# Side-chain edits in a minibinder for a YopX family protein

The starting design is an 89-residue minibinder modelled against a YopX family protein from Bacillaceae. Its first helix and the preceding loop lie against a largely nonpolar stretch of target strand, while its second helix reaches an acidic patch.

Target sequence: MNEIKFRGLDADGNWFIGSHLKTGTGMHYIVPQNVIGSLPQYSVRAETVGQYSGLVDIKGNQIYNADLIKDDENFIWEVCYKQGVFYAKCDDLLALQILSTVNLYGVVIGNIHEHPELLTA

Starting design: NVVLSIDDYELFEYILQNLDKLEVGGELVVEVEAGEDIMEKKIKQAKKAVRIAQKIRPGVDVKLEKESDIEKNDDGSLKVILVFTAKEQ

Predicted structure:
Amino acid sequence: MNEIKFRGLDADGNWFIGSHLKTGTGMHYIVPQNVIGSLPQYSVRAETVGQYSGLVDIKGNQIYNADLIKDDENFIWEVCYKQGVFYAKCDDLLALQILSTVNLYGVVIGNIHEHPELLTA
Amino acid sequence: NVVLSIDDYELFEYILQNLDKLEVGGELVVEVEAGEDIMEKKIKQAKKAVRIAQKIRPGVDVKLEKESDIEKNDDGSLKVILVFTAKEQ
């Protein structure tokens, strides 16, 4: 069963996980799903909103869009969403693979929003 | 036994998907075309795909059995033929 949730990063660098709201004026919010009573809405940067893939890596870490996955040969795979499918891309290898393969042998080590240097090192 | 010429990023996924389902005793034949500056990278892709297939298919010995000599096409691009096999471990 695939859990439907998103993450987003606010202006102060805090991550929030939950439901995603996009307003008609283009504002983006994350609403945590584990609260009782009133529902807080956390404003997040649009470009950082990422959907949970429904998959975990070999260590059990949940994999979101824009995550960076390191394999056992130190290649870095960027998680991308393309045409309804999650893929992993490695420019060093000129390679693209479906995410449900790389999760069997790789480990999430960061994401492109917080760790862009991992793609250039 | 399939011979293909495919895009830079799609080669890896094509090889890996086909190695994952390659029947024991079967062969996968792939024609790789690339510029001189990226051919080595494409051969690395193929070898990486074999190592991954070996991890996700325990009990099956997946191998890159043959790399042909590198040939030059009329437009200056390079061509190599890769032959992959699967055998019972």

All structures and effects come from a structural model, so they are plausible predictions that no experiment has checked. Each candidate is made from, and compared with, the parent, meaning the best design so far. Edited positions always belong to the binder.

## 1. Glu13→Ser and Lys48→Leu

Glu13, in helix 1, contacts target Gln97 and hydrogen-bonds to the Ile98 backbone. Lys48, in helix 2, forms salt bridges with target Asp71 and Glu73. The calculation strongly disfavors the pair, and no reliable binding pose emerges. Serine's short reach and leucine's lack of charge could each be responsible.

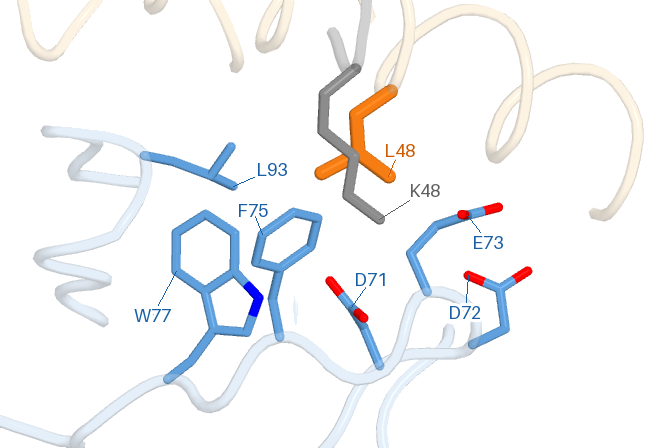
Lys48→Leu near target Asp71, Glu73 and Phe75, with the old side chain gray, the new one orange and target residues blue. The close-ups each come from a single predicted structure, whose polar contacts are dashed; a bond that most other predictions lack is treated as absent in the text.

## 2. Phe12→Glu and Arg51→Gln

Phe12, in helix 1, rests against target Trp77, Ala95 and Gln97, and Arg51, in helix 2, pairs with target Glu73. This candidate is heavily disfavored, and its placement becomes uncertain. A charge beside tryptophan, the loss of a salt bridge, or both may explain it.

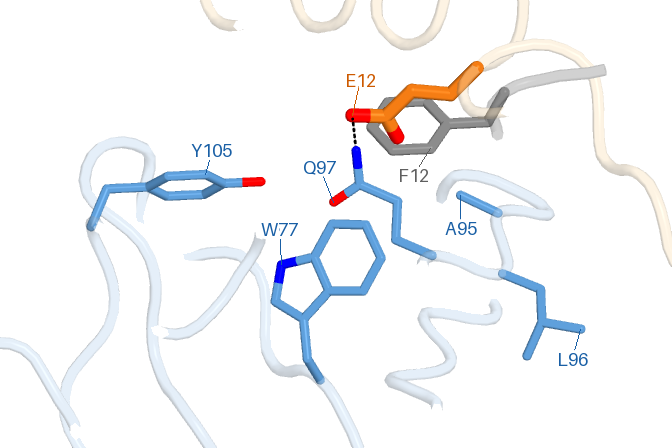
Phe12→Glu beside target Trp77, Ala95 and Gln97.

## 3. Tyr9→Leu and Gln45→Tyr

Loop residue Tyr9 covers target Lys89 and Leu94 through Leu96, hydrogen-bonding to Asp91 and, backbone to backbone, to Leu96. Gln45, in helix 2, bonds to the backbone of target Leu93 and Leu94. The edits are strongly disfavored, leaving no dependable pose. Leucine lacks tyrosine's hydroxyl, and a bulky ring probably cannot reproduce glutamine's bonds.

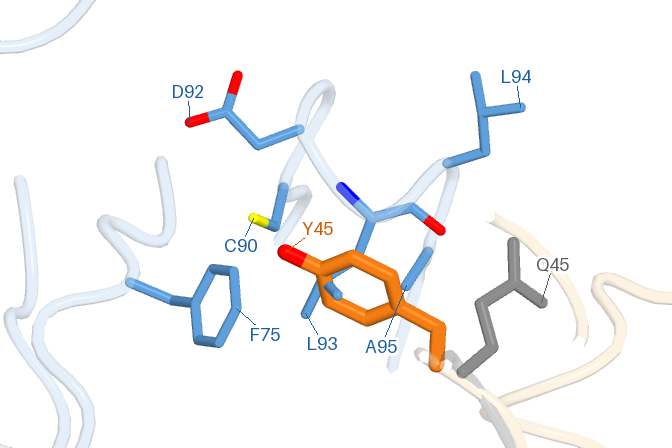
Gln45→Tyr near target Leu93 and Leu94, with the candidate laid onto the parent's pose.

## 4. Glu13→Met and Lys41→Tyr

Glu13 bonds to the target's Ile98 backbone, and Lys41, in helix 2, leans on target Leu94. The calculation disfavors this combination by a wide margin and cannot place the binder with confidence. Methionine lacks the carboxylate and tyrosine may crowd the interface, but their effects are not separated.

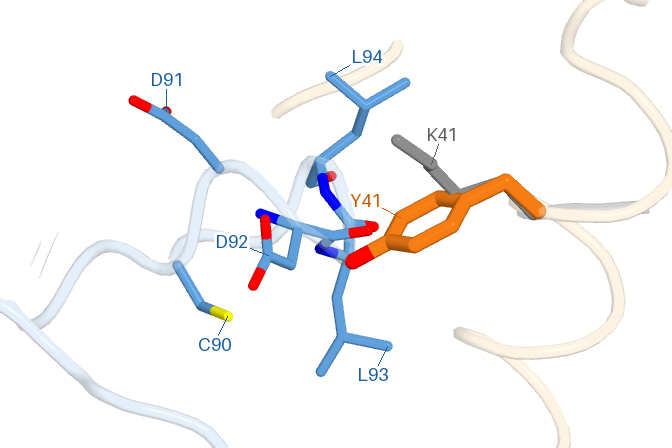
Lys41→Tyr near target Asp92, Leu93 and Leu94, with the candidate laid onto the parent's pose.

## 5. Glu10→Met

Glu10, in the loop before helix 1, has no lasting target contact. Methionine is favored by the calculation, and this candidate becomes the parent. Met10 grazes target Leu96, and binder Lys44 now meets target Phe75. A nonpolar side chain probably suits the neighboring leucine better than a charge does.

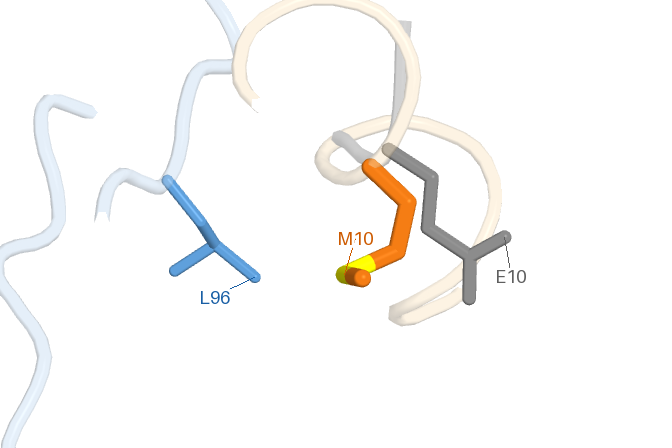
Glu10→Met beside target Leu96.

## 6. Tyr9→Glu and Glu33→Arg

Tyr9 spreads across the target strand and bonds to Asp91 and Leu96, whereas Glu33, in binder strand 2, makes no steady contact. The calculation is essentially indifferent, so the parent stays. Glu9 still touches target Leu96 and forms a salt bridge with target Lys82, perhaps offsetting tyrosine's lost contacts. Arg33 remains off the interface.

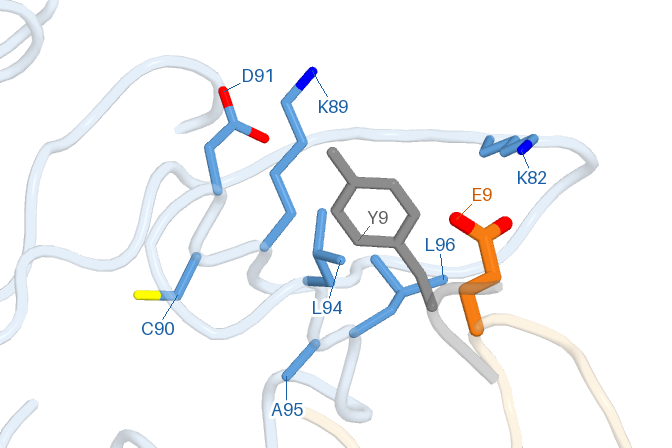
Tyr9→Glu among target Lys82, Asp91 and Leu96.

## 7. Arg51→His and Lys55→Glu

Arg51 and Lys55, both in helix 2, form salt bridges with target Glu73 and Asp72, respectively. The replacements are disfavored. His51 hydrogen-bonds to Asp72, but both bridges disappear, as does binder Glu13's bond to target Ile98. Glu55 also brings negative charge close to Asp72, suggesting that this patch prefers positive partners.

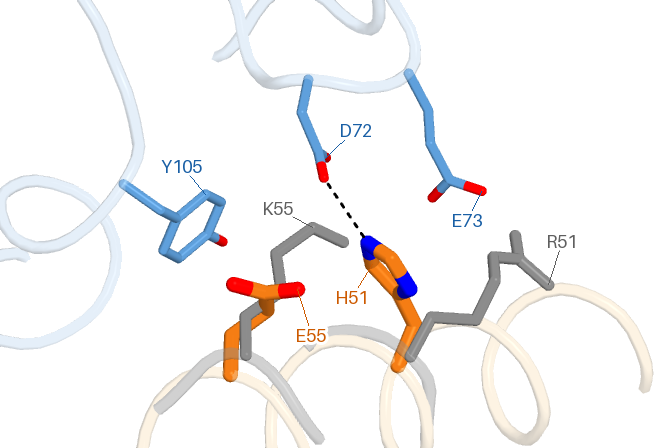
Arg51→His and Lys55→Glu near target Asp72 and Glu73.

## 8. Asp8→Pro

Loop residue Asp8 only brushes target Leu94. The calculation disfavors proline here. Pro8 makes no steady contact, and adjacent Tyr9 loses both its contact with target Lys89 and its backbone bond to Leu96. Proline's rigid ring likely bends the loop out of alignment.

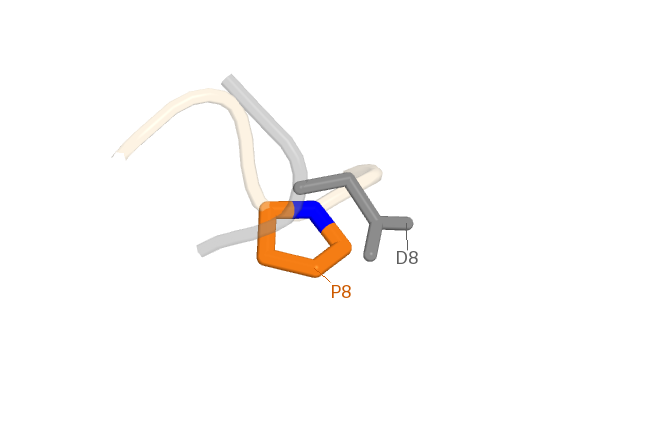
Asp8→Pro, with no target residue close enough to draw.

## 9. Tyr9→Glu and Phe12→Leu

Tyr9 and Phe12 lay their rings on the target, the first around Leu94 through Leu96 and the second against Trp77, Ala95 and Gln97. Together the edits are favored, and both are carried forward. Glu9 keeps the backbone bond to Leu96, and Leu12 keeps Trp77 and Gln97. Binder Met10 settles against target Tyr87 and Leu96, while Glu13 gains a hydrogen bond to Gln97. Smaller side chains may let this segment seat better, although neither edit is tested alone.

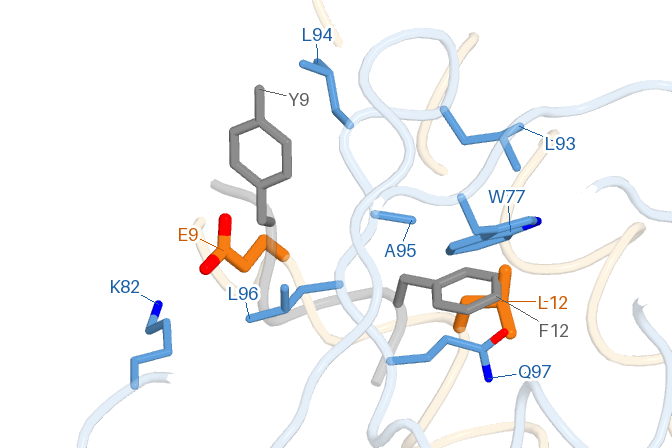
Tyr9→Glu and Phe12→Leu near target Trp77, Leu96 and Gln97.

## 10. Glu13→Ala and Lys41→Pro

Glu13 now hydrogen-bonds to target Gln97, Thr101 and the Ile98 backbone, and Lys41 lies against target Asp92 and Leu94. This candidate is disfavored. Ala13 makes only glancing contacts, Pro41 retains just Leu94, and binder Ile38 loses that leucine. Both the missing hydrogen bonds and a proline-distorted helix are plausible causes.

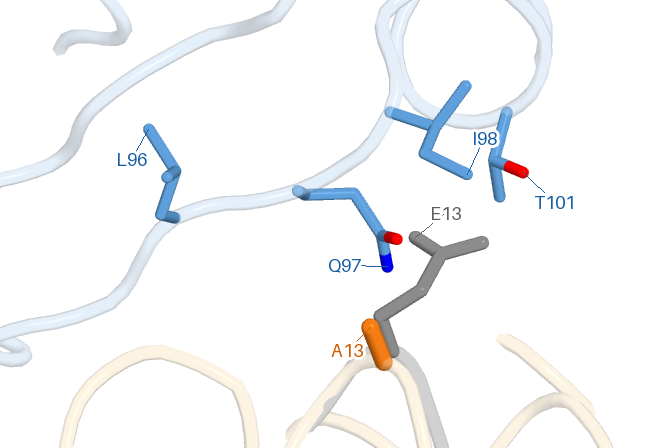
Glu13→Ala near target Gln97, Ile98 and Thr101.

## 11. Glu9→Ile

Glu9 touches target Leu96 and bonds to it through the backbone. Isoleucine is strongly disfavored by the calculation. Ile9 still meets Leu96 but lacks the bond. Binder Met10 loses target Tyr87 and Leu96, and Leu12 trades Trp77 for Thr101. Branching next to the backbone may force the loop into a poorer arrangement.

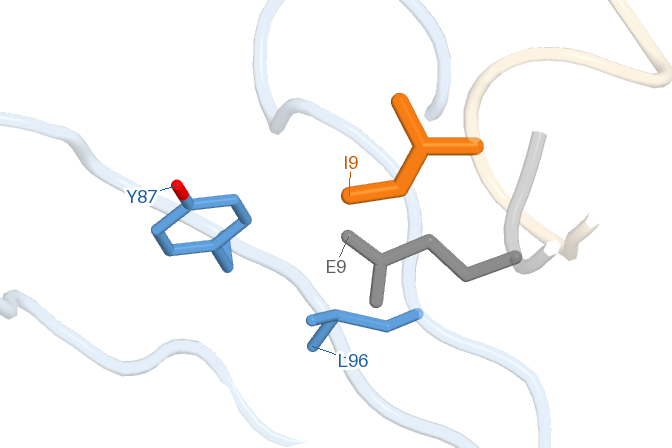
Glu9→Ile near target Tyr87 and Leu96, with the parent laid onto the new pose.

## 12. Glu71→Lys

Binder Glu71, in strand 4, has no persistent contact with the target. The calculation shows no real preference, and the edit is not kept. Lys71 also stays clear, which likely explains why reversing the charge matters so little.

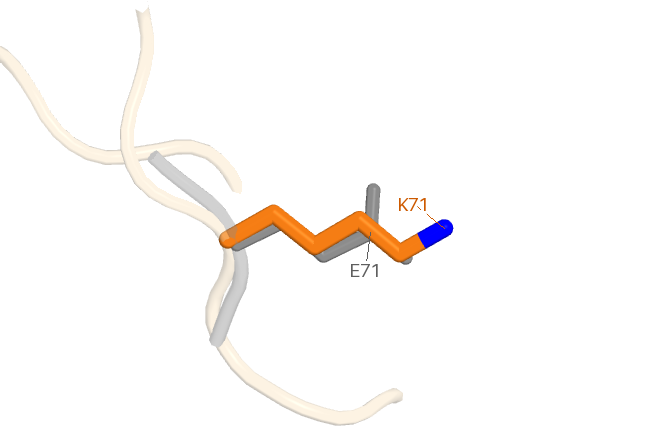
Glu71→Lys, with no target residue within drawing range.

## 13. Ile52→Val

Ile52, in helix 2, sits against target Tyr105. The calculation favors valine, giving a new parent. Val52 holds the same contact with a shorter side chain. The fit may be easier, but the contacts do not explain the gain.

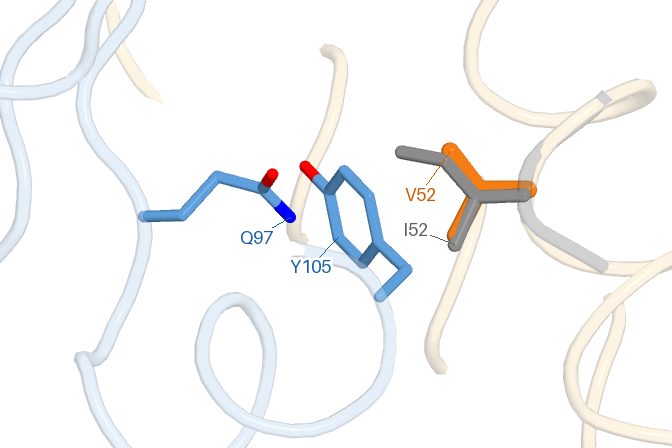
Ile52→Val near target Gln97 and Tyr105.

## 14. Glu13→Leu and Leu16→Ala

Glu13 bonds to target Gln97, Ile98 and Thr101, while Leu16, a turn further along helix 1, skims Gln97 and Thr101. The pair is disfavored. Leu13 touches Gln97 and Ile98 without hydrogen bonding, and Ala16 only grazes Gln97. New contacts elsewhere, including a salt bridge from binder Lys48 to target Asp72, apparently do not compensate.

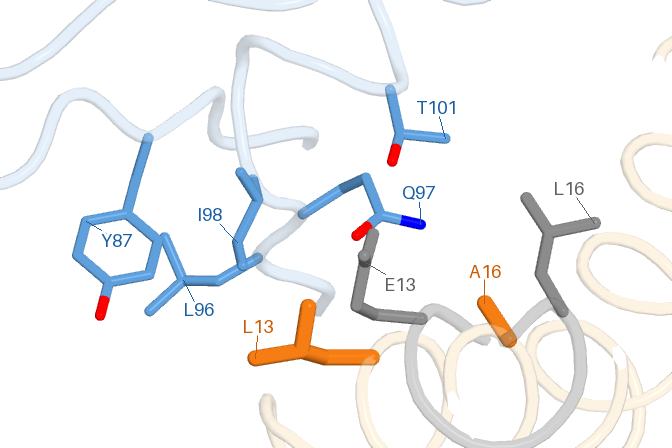
Glu13→Leu and Leu16→Ala near target Gln97, Ile98 and Thr101.

## 15. Val30→Pro

Val30, in binder strand 2, makes no steady target contact. The calculation strongly disfavors proline. Pro30 is likewise off the interface, yet contacts shift elsewhere, with binder Glu13 no longer resting on target Thr101. Because proline lacks the backbone NH used in strand pairing, a disturbed binder fold is the likely cause.

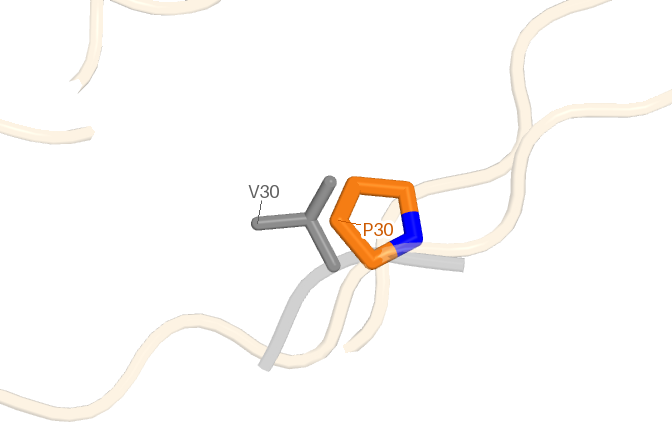
Val30→Pro, with no target residue near enough to show.

## 16. Leu11→Val and Leu82→Phe

Neither Leu11, in helix 1, nor binder Leu82, in strand 5, has a stable target contact. The calculation favors the pair, and both edits are kept. The new residues remain off the interface, but binder Leu16 settles on target Thr101 and Lys41 hydrogen-bonds to the target's Asp92 backbone. Repacking within the binder may be responsible, though the contribution of each edit is unknown.

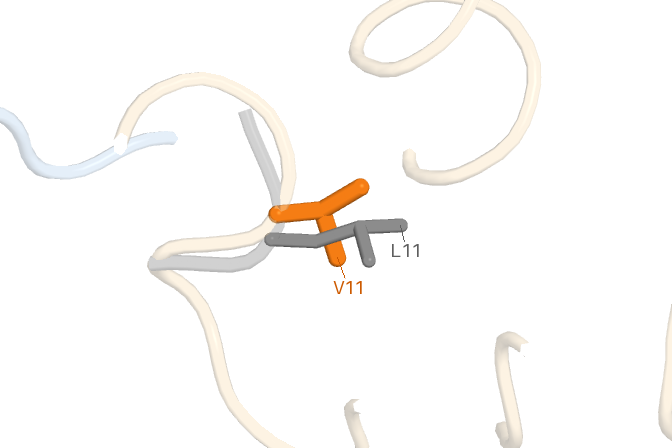
Leu11→Val, with no target residue close enough to draw.

## The final design and the target's preferences

The best design is candidate 16, which carries Tyr9→Glu, Glu10→Met, Leu11→Val, Phe12→Leu, Ile52→Val and Leu82→Phe. The calculation strongly favors it over the start and predicts its interface with confidence.

Final design: NVVLSIDDEMVLEYILQNLDKLEVGGELVVEVEAGEDIMEKKIKQAKKAVRVAQKIRPGVDVKLEKESDIEKNDDGSLKVIFVFTAKEQ

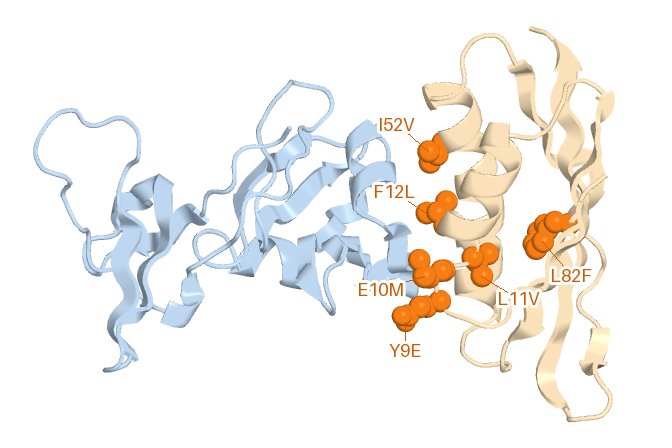
The final complex, with the target pale blue, the binder pale orange and side chains that differ from the start shown as orange spheres.

Along the target strand, the predictions favor a binder loop that pairs with the Leu96 backbone, with glutamate rather than isoleucine at position 9 and nonpolar methionine at 10. Leucine at 12 is enough to contact target Trp77. Glu13 bonds to target Gln97, Ile98 and Thr101, and every candidate replacing it is disfavored, although always alongside another edit.

In helix 2, the favored designs keep Lys41 and Gln45 for hydrogen bonds to the target backbone from Asp92 to Leu94. Positive side chains at 48, 51 and 55 complement target Asp71, Asp72 and Glu73, while aliphatic Val52 and Ile56 meet target Tyr105 and Leu104.

The predictions argue against removing those charges and hydrogen bonds, placing an acid at 12 or 55, or introducing proline into the contact loop or strand 2, where even a residue away from the target can matter.